This nanobody, a single-domain antibody fragment, is modelled against a Nif11-like leader peptide family RiPP precursor from Cyanobium, or possibly one domain of it. Such precursors are small proteins that enzymes turn into modified peptides. Structures and effects alike are computed here; none has been measured in an experiment.

Target sequence: MNLDKSWVRLPSSPSGNRPSEFFIAFIKLIEKDEELQSKIKVAEDHEQIIDIAESAGFTFSCLELRTYSSDLSAHYFPWATKGNEFRRNFFKRKE

Starting design: EVQLVESGGGVVQPGGSLRLSCVASRITEPIEVTAWYRQTPGNQRDWLATILLSGSASYADSVKGRFTVSRDNAKNTVYLQMNSLRPEDTALYYCRDVEGDYWGQGTLVTVSS

In silico complex, binder last:
């Protein structure tokens, strides 16, 4: 397994599931795309990240993004240097 | 430098079908992520579908159930099968090597009676 700047380590799941191919492909694209990194860094909530990904051709759910967000620690993730309250609010559904 | 050429566009009646092709050349490795977009005058390109080298595919809600993306790795070709076409599907259709950020020239699809 190659080292990946987006991941602290290979994600694991209690159910034996792994991230979808589209989620992994999006994360790999971010690693090498500075313009995309800049858009993600300034995202205000999870919906903006999902929209950014969809425009780039990748789909995944909020649940998937939230599930693996704790494994995504690169500096360009909005939650990477923040506490749990920030992360919780970032993934909160908006009404 | 990757070169992508779309083909298969044309004029079709509502409810009809078309199959678009995207042929890749000047590649040293297979394209990992290929996507289809469309564009109408004065608008940004809208994402439609993505296919991975594995064959896994994903679709925008606006085309899900009507469009199918597929690939033939031996020919370095990706297809977009468009069924149940509507006048609002009229657009210039592009394929894209997402990781390399290469685009084809586009192929025009016109849906009209």
């Amino acid at each position: 397994m190659n080292l990946d700047k987006s991941w602290v380590r290979l994600p694991s799941s209690p159910s034996g599931n792994r991230p979808s191919e589209f989620f992994i492909a999006f994360i790999k694209l971010i690693e090498k795309d500075e313009e995309l990194q800049s858009k993600i860094k300034v995202a205000e909530d999870h919906e903006q990240i999902i929209d950014i990904a969809e425009s780039a051709g990748f789909t995944f759910s909020c649940l998937e993004l939230r599930t693996y967000s704790s494994d995504l620690s690169a500096h360009y993730f909005p939650w990477a240097t923040k506490g749990n309250e920030f992360r919780r609010n970032f993934f909160k559904r908006k009404e | 430098e990757v070169q992508l050429v779309e083909s298969g566009g044309g004029v079709v009646q509502p409810g009809g079908s078309l199959r678009l092709s995207c042929v890749a050349s000047r590649i040293t490795e297979p394209i990992e992520v290929t996507a289809w977009y469309r564009q109408t005058p004065g608008n940004q390109r809208d994402w439609l579908a993505t296919i991975l080298l594995s064959g896994s595919a994903s679709y925008a809600d606006s085309v899900k159930g009507r469009f199918t993306v597929s690939r033939d790795n031996a020919k370095n070709t990706v297809y977009l099968q468009m069924n149940s076409l509507r006048p609002e599907d009229t657009a210039l259709y592009y394929c894209r090597d997402v990781e390399g950020d290469y685009w084809g020239q586009g192929t025009l699809v016109t849906v009209s009676s």

Numbers simply count along each chain as shown, not by an antibody numbering scheme.

The starting design sits on two stretches of the target: a helix that includes Glu21, Phe22, Leu29 and Lys32, and a segment from Glu54 to Thr59 where another helix gives way to a loop. CDR2 does much of the work. Its Leu52 lies against target Glu21 and Phe22, its Ser54 and Ser56 hydrogen-bond to Glu21, its Ser58 hydrogen-bonds to Thr59, and the side chain of its Thr50 hydrogen-bonds to the backbone of Gly57. Val33 in CDR1 and Val98 in CDR3 both rest on target Phe58, while Glu99 in CDR3 forms a salt bridge with Lys32. From the framework, Tyr37 hydrogen-bonds to the backbone of Ser55, and Trp47 covers Glu54, Gly57 and Thr59.

The first variant changes threonine 50 to phenylalanine, in CDR2, and is predicted to bind much more weakly. Threonine touches target Phe22 and hydrogen-bonds to the Gly57 backbone; with phenylalanine, the model finds no arrangement it can trust. A likely reason is that the ring is bulkier and has no group to make that hydrogen bond. The starting design remains the working design.

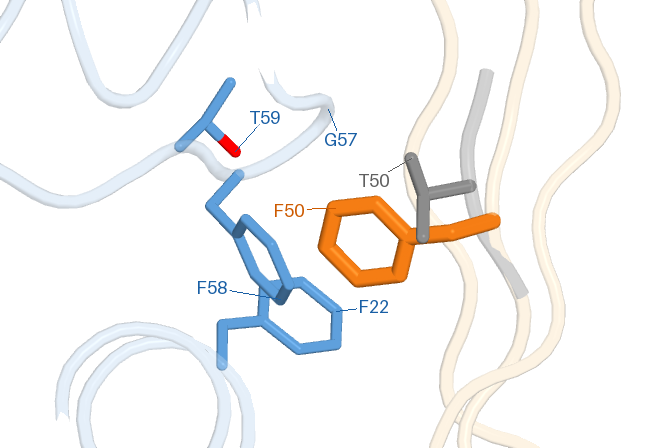
Threonine 50 to phenylalanine, with the old side chain in gray, the new one in orange and target residues Phe22, Gly57, Phe58 and Thr59 in blue. Throughout, dashed lines are the polar contacts of just the one model drawn; the text goes by what most predictions agree on, which may be fewer bonds.

Next comes serine 58 to glycine, also in CDR2, which is predicted to bind more tightly. The contacts don't explain why. The hydrogen bond to target Thr59 goes, leaving glycine only lightly against Thr59 and Phe22. Elsewhere, Ser56 loses its packing on Phe22 and Glu99 its salt bridge with Lys32. The glycine is carried forward.

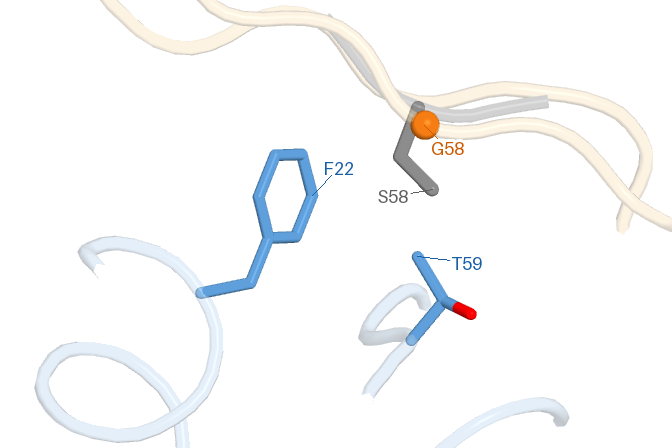
Serine 58 to glycine, near target residues Phe22 and Thr59.

Threonine 34 to methionine, in CDR1, is predicted to diminish binding. Neither side chain has a lasting contact with the target, so the interface offers no explanation; any effect would have to be indirect. The working design keeps threonine.

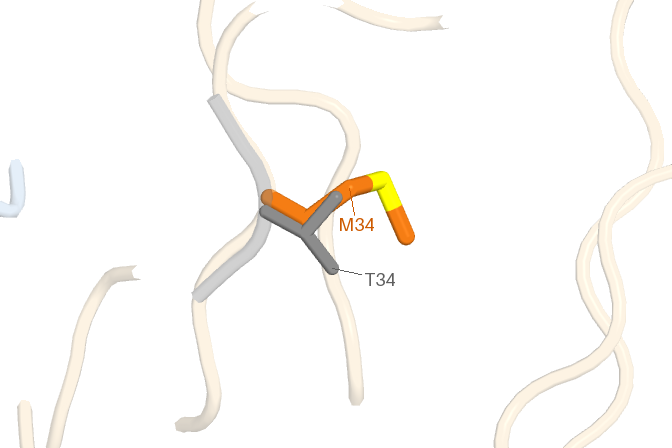
Threonine 34 to methionine, with no target residue close enough to be drawn.

In CDR3, arginine 96 to proline is predicted to be harmful. Arginine only grazes target Ser55 and Ala56, and proline loses even that, though Tyr37 gains a hydrogen bond to the Gly57 backbone. Proline is shorter and uncharged, which may cost the design its reach here. Arginine stays.

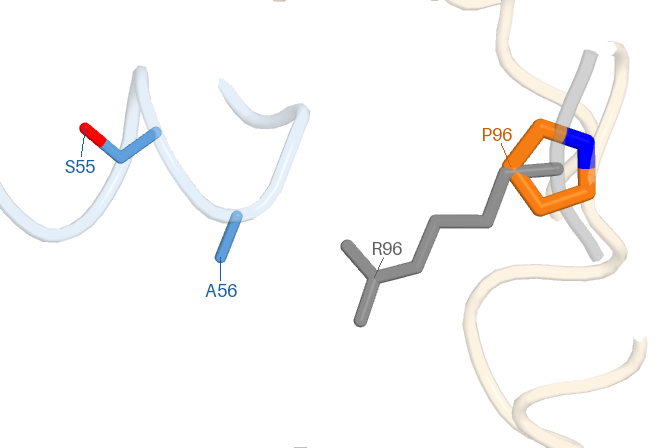
Arginine 96 to proline, beside target residues Ser55 and Ala56.

Valine 98 to alanine, in CDR3, gives a variant that is predicted to bind more weakly. Alanine still rests on target Phe58, and new hydrogen bonds even appear, from Tyr37 to the Gly57 backbone and from Arg96 to the Ala56 backbone. Alanine's smaller greasy surface probably covers Phe58 less well. The working design is unchanged.

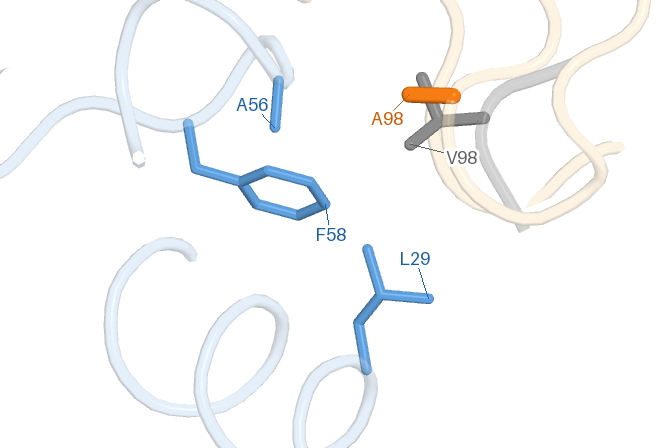
Valine 98 to alanine, with target residues Leu29, Ala56 and Phe58.

With alanine 57 to threonine, in CDR2, the variant is predicted to bind more tightly. Both side chains meet target Phe22 only lightly, and no other contact shifts, so the cause of the gain is not visible. Threonine 57 joins the working design.

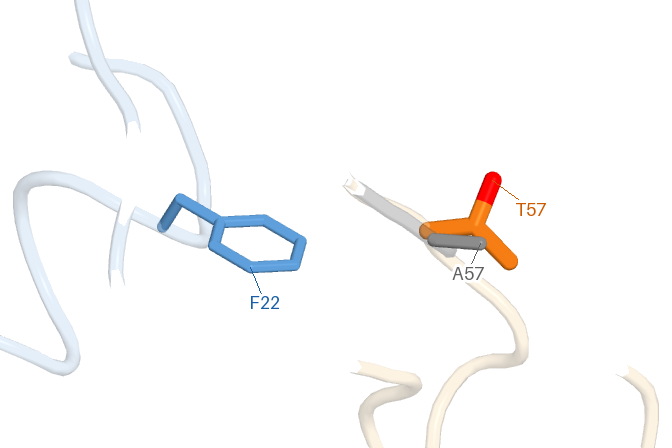
Alanine 57 to threonine, near target residue Phe22.

Leucine 52 to methionine, in CDR2, is predicted to be harmless, leaving binding about where it was. Methionine keeps leucine's place against target Glu21 and Phe22, as might be expected of another sizeable, greasy side chain. With nothing gained, leucine is kept.

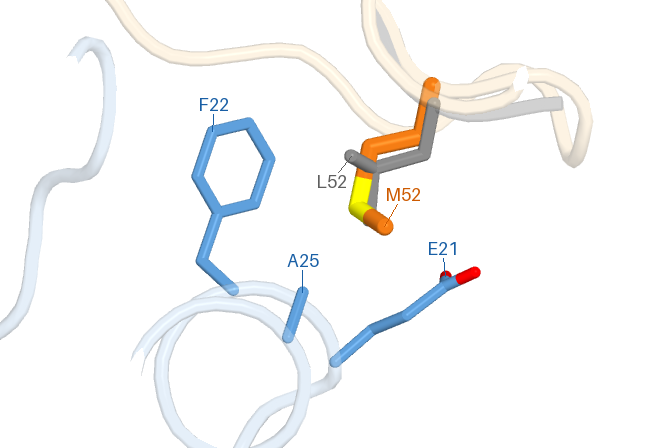
Leucine 52 to methionine, with target residues Glu21, Phe22 and Ala25.

A second change at position 96, arginine 96 to threonine, is predicted to diminish binding. Like proline, threonine loses the light touch on target Ser55 and Ala56. It is polar but short and uncharged, so arginine's length or charge may be what counts. Arginine remains.

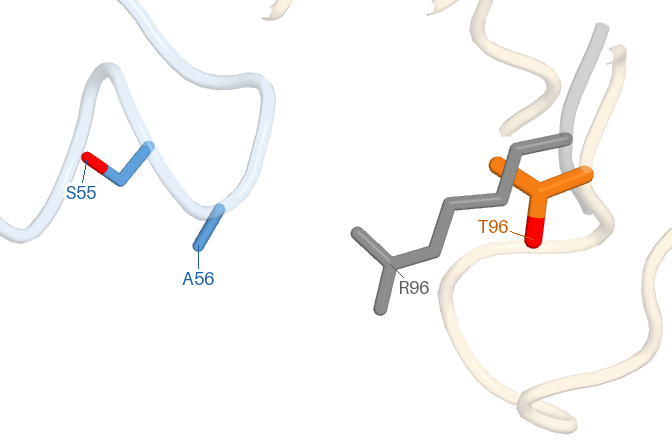
Arginine 96 to threonine, beside target residues Ser55 and Ala56.

The following variant makes four changes at once: valine 33 to serine in CDR1, and leucine 52 to phenylalanine, serine 54 to proline and tyrosine 59 to phenylalanine in CDR2. It is predicted to bind much more weakly, and the model no longer places the binder reliably. The old side chains meet target Phe58 (Val33), Glu21 and Phe22 (Leu52), Glu21 (Ser54) and, lightly, Thr59 (Tyr59). Proline cannot replace serine's side-chain hydrogen bond to Glu21, but the changes came together, so none can be singled out. The working design stands.

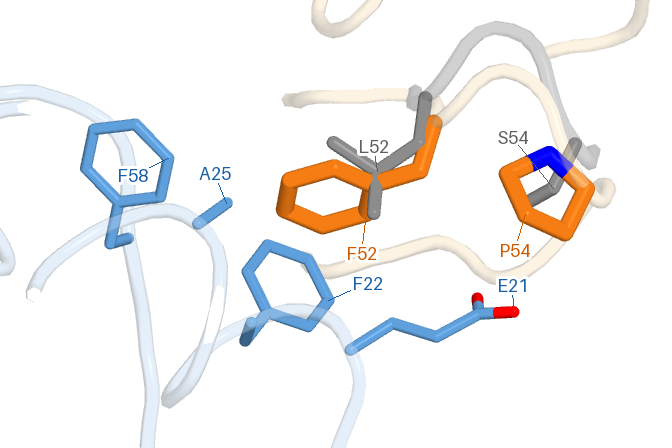
Leucine 52 to phenylalanine and serine 54 to proline, with target residues Glu21, Phe22, Ala25 and Phe58.

Threonine 50 to glutamine is predicted to be very harmful. The binder shifts to another part of the target, where glutamine makes only slight contact with Pro11 and Tyr68, and threonine's contacts with Phe22 and the Gly57 backbone are gone. Glutamine is polar, as threonine is, but larger, so size may be the problem. Threonine stays.

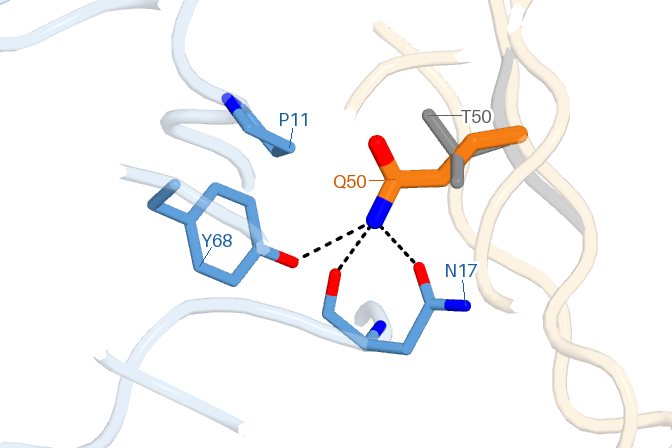
Threonine 50 to glutamine, with the old binder laid onto the new pose and target residues Pro11, Asn17 and Tyr68 drawn.

Leucine 52 to histidine is predicted to bind much more weakly. Leucine's place against target Glu21 and Phe22 is lost, and no dependable pose replaces it. Histidine is more polar, which probably suits greasy Phe22 poorly. Leucine is retained.

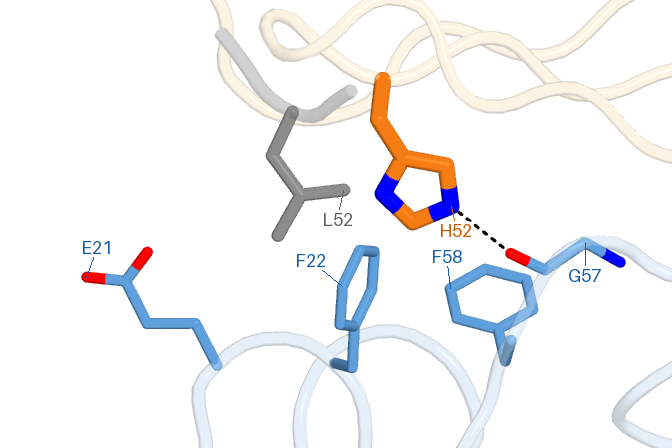
Leucine 52 to histidine, with target residues Glu21, Phe22, Gly57 and Phe58.

Another variant combines threonine 50 to valine, serine 54 to tyrosine and tyrosine 59 to glutamine, all in CDR2, with arginine 96 to tyrosine in CDR3. Together they are predicted to diminish binding greatly, and the model is unsure where the binder sits. Valine has no hydroxyl to hydrogen-bond to the target's Gly57 backbone, which may contribute, but the shares of the four changes cannot be separated. None is kept.

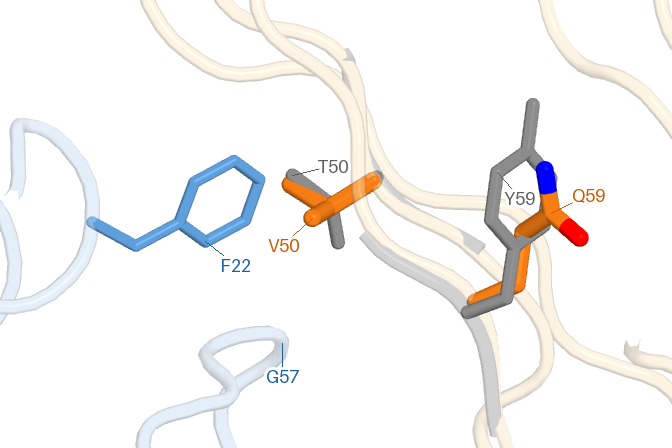
Threonine 50 to valine and tyrosine 59 to glutamine, laid onto the earlier design's pose, with target residues Phe22 and Gly57.

Leucine 52 to valine is predicted to be very harmful, again with no trustworthy pose. Valine is as greasy in character as leucine but shorter, so it may not fill the space against target Glu21 and Phe22. Leucine remains in the working design.

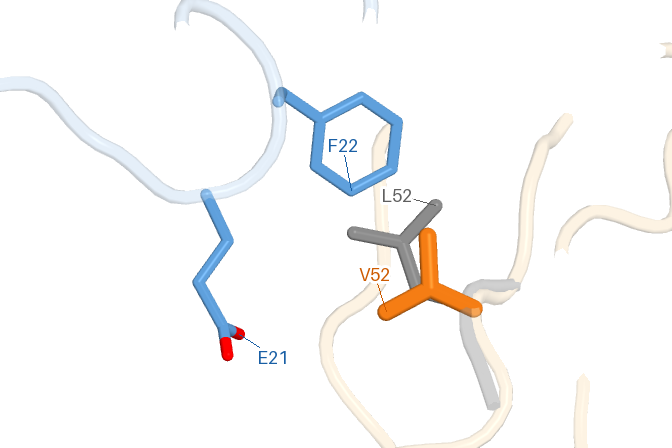
Leucine 52 to valine, laid onto the earlier design's pose, with target residues Glu21 and Phe22.

Four changes now arrive together: threonine 34 to methionine in CDR1, glycine 58 to glutamine in CDR2, and valine 98 to isoleucine and glutamate 99 to tyrosine in CDR3. The variant is predicted to bind more tightly. Gln58 lies against target Phe22 and Thr59 and hydrogen-bonds to Thr59, both side chain and backbone. Ile98 reaches Leu29 as well as Phe58. Tyr99 covers Ala25, Lys28 and Leu29 and hydrogen-bonds to the Ala25 backbone, where Glu99 had made only slight contact with Leu29 and Lys32. Met34 still touches nothing. Elsewhere, the binder's Glu32 gains a salt bridge with Lys28, while Thr50 loses its packing on Phe22. The added contacts plausibly help, but no single change can take the credit. All four are carried forward.

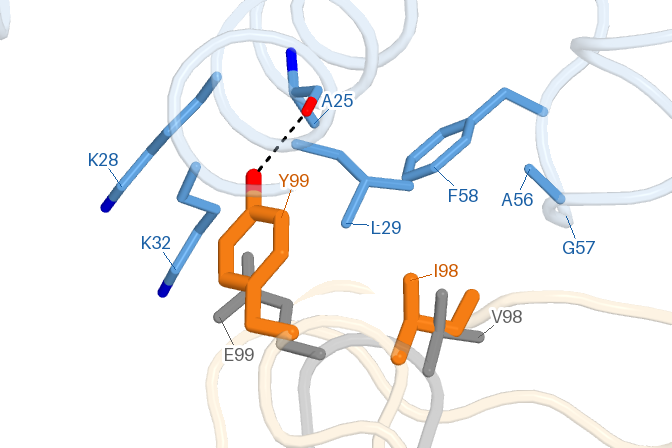
Glutamate 99 to tyrosine and valine 98 to isoleucine, with target residues Ala25, Lys28, Leu29, Lys32, Ala56, Gly57 and Phe58.

Serine 54 to threonine, in CDR2, is predicted to make almost no difference. The hydrogen bond to target Glu21 survives, presumably because both side chains carry a hydroxyl. Serine is kept.

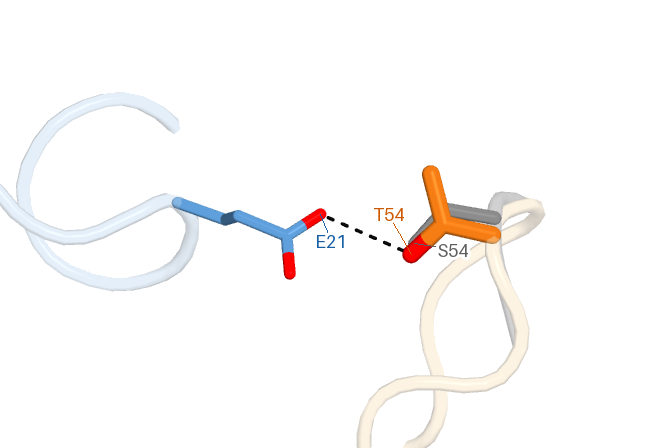
Serine 54 to threonine, near target residue Glu21.

Glutamate 32 to aspartate, in CDR1, is predicted to be harmless. Aspartate has the same charge but is shorter, and the salt bridge with target Lys28 disappears. That binding barely changes suggests this bridge adds little. Glutamate remains.

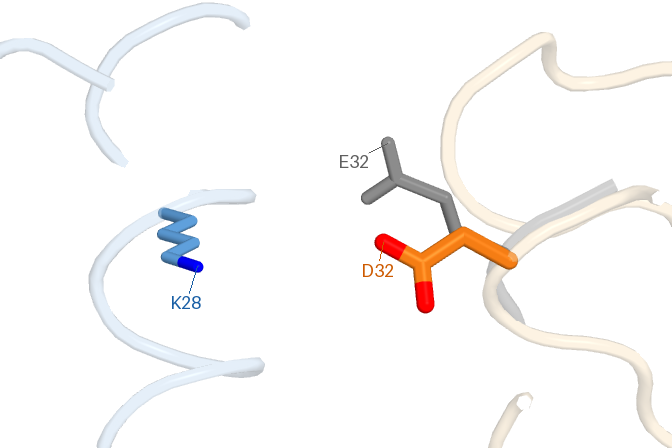
Glutamate 32 to aspartate, near target residue Lys28.

The next variant joins threonine 50 to isoleucine, leucine 52 to lysine and threonine 57 to tyrosine in CDR2 with isoleucine 98 to tyrosine in CDR3. It is predicted to bind much more weakly, and the binder moves to a different site. There Ile50 and Tyr98 rest on target Met1, the backbone of Tyr98 hydrogen-bonds to Asn84, and Lys52 contacts Ser70 and forms a salt bridge with Asp71. Tyr57 has no lasting contact. These new contacts evidently do not make up for the old site, and the blame cannot be divided. The working design is unchanged.

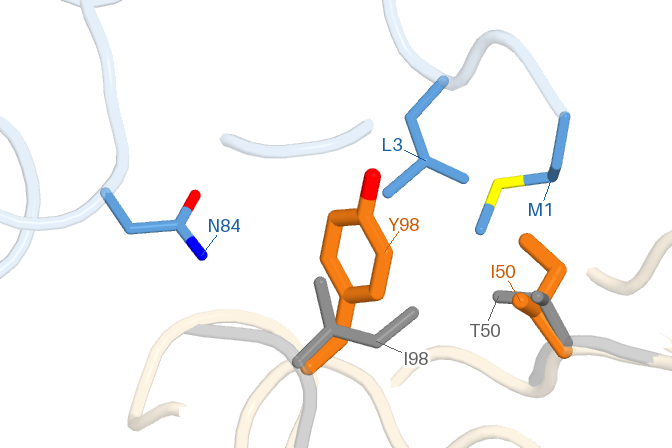
Isoleucine 98 to tyrosine and threonine 50 to isoleucine, with the old binder laid onto the new pose and target residues Met1, Leu3 and Asn84 drawn.

Isoleucine 98 to aspartate is predicted to be very harmful. Isoleucine packs against target Leu29 and Phe58; aspartate touches them, Ala56 and Gly57 only lightly. Tyr37 gains a hydrogen bond to the Ala56 backbone and Thr50 regains Phe22, without rescuing the variant. A charged side chain is probably a poor match for such greasy neighbors. Isoleucine stays.

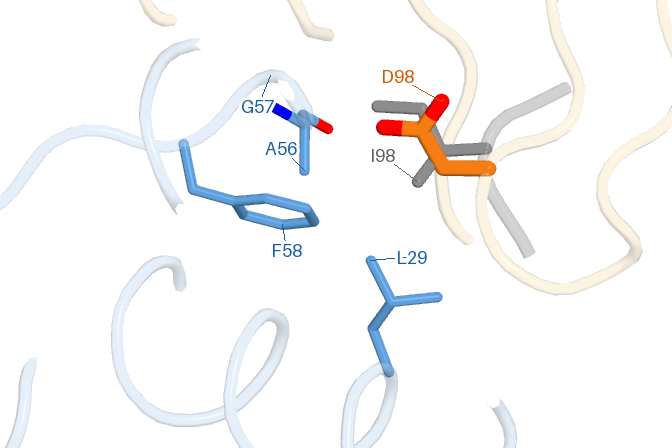
Isoleucine 98 to aspartate, with target residues Leu29, Ala56, Gly57 and Phe58.

The best design overall is therefore the one carrying methionine 34, threonine 57, glutamine 58, isoleucine 98 and tyrosine 99, and it is predicted to bind far more tightly than the starting design.

Final design: EVQLVESGGGVVQPGGSLRLSCVASRITEPIEVMAWYRQTPGNQRDWLATILLSGSTQYADSVKGRFTVSRDNAKNTVYLQMNSLRPEDTALYYCRDIYGDYWGQGTLVTVSS

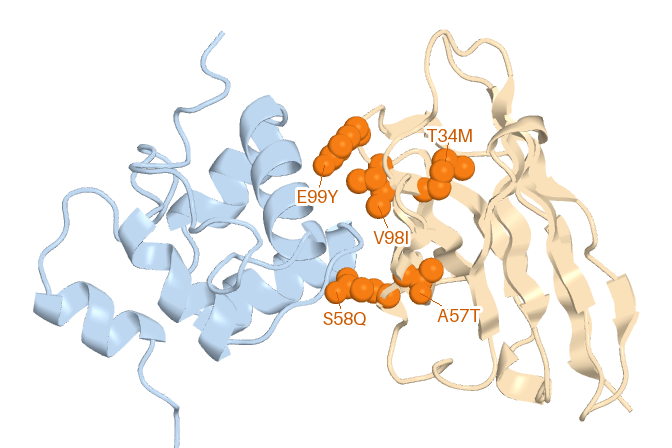
The whole final complex, with the target in pale blue, the binder in pale orange and the side chains that differ from the start as orange spheres.

The predictions favor a binder that covers the target's greasy Phe22, Leu29 and Phe58 while meeting the polar groups around them. Position 52 wants a long, greasy side chain: leucine and methionine serve equally, while valine and histidine fail. Position 98 also wants a greasy one with some bulk, since alanine weakens predicted binding and aspartate ruins it; isoleucine looks good but was never tested apart from its companions.

Position 50 favors threonine, small and able to hydrogen-bond to the Gly57 backbone. Phenylalanine and glutamine, both larger, do badly there, and valine and isoleucine appear only in failed combinations. At position 54, serine or threonine keeps the hydrogen bond to Glu21. Arginine is the safest choice at position 96, even though its contacts are slight.

Other lessons are looser. Tyrosine 99 and glutamine 58 add plausible contacts, but arrived together with other changes; at 58, glycine alone had already improved on serine. Threonine 57 helps for no visible reason. Methionine 34 weakened predicted binding when tried alone, yet sits in the final design, so its value is unsettled. At position 32, either acid will do. Val33, Tyr37, Trp47 and Ser56 hold steady contacts in the final design, but none was tested on its own, so leaving them in place is caution rather than a demonstrated need.

Above all, the predictions warn against bulk at position 50, short or polar side chains at 52, and charge at 98.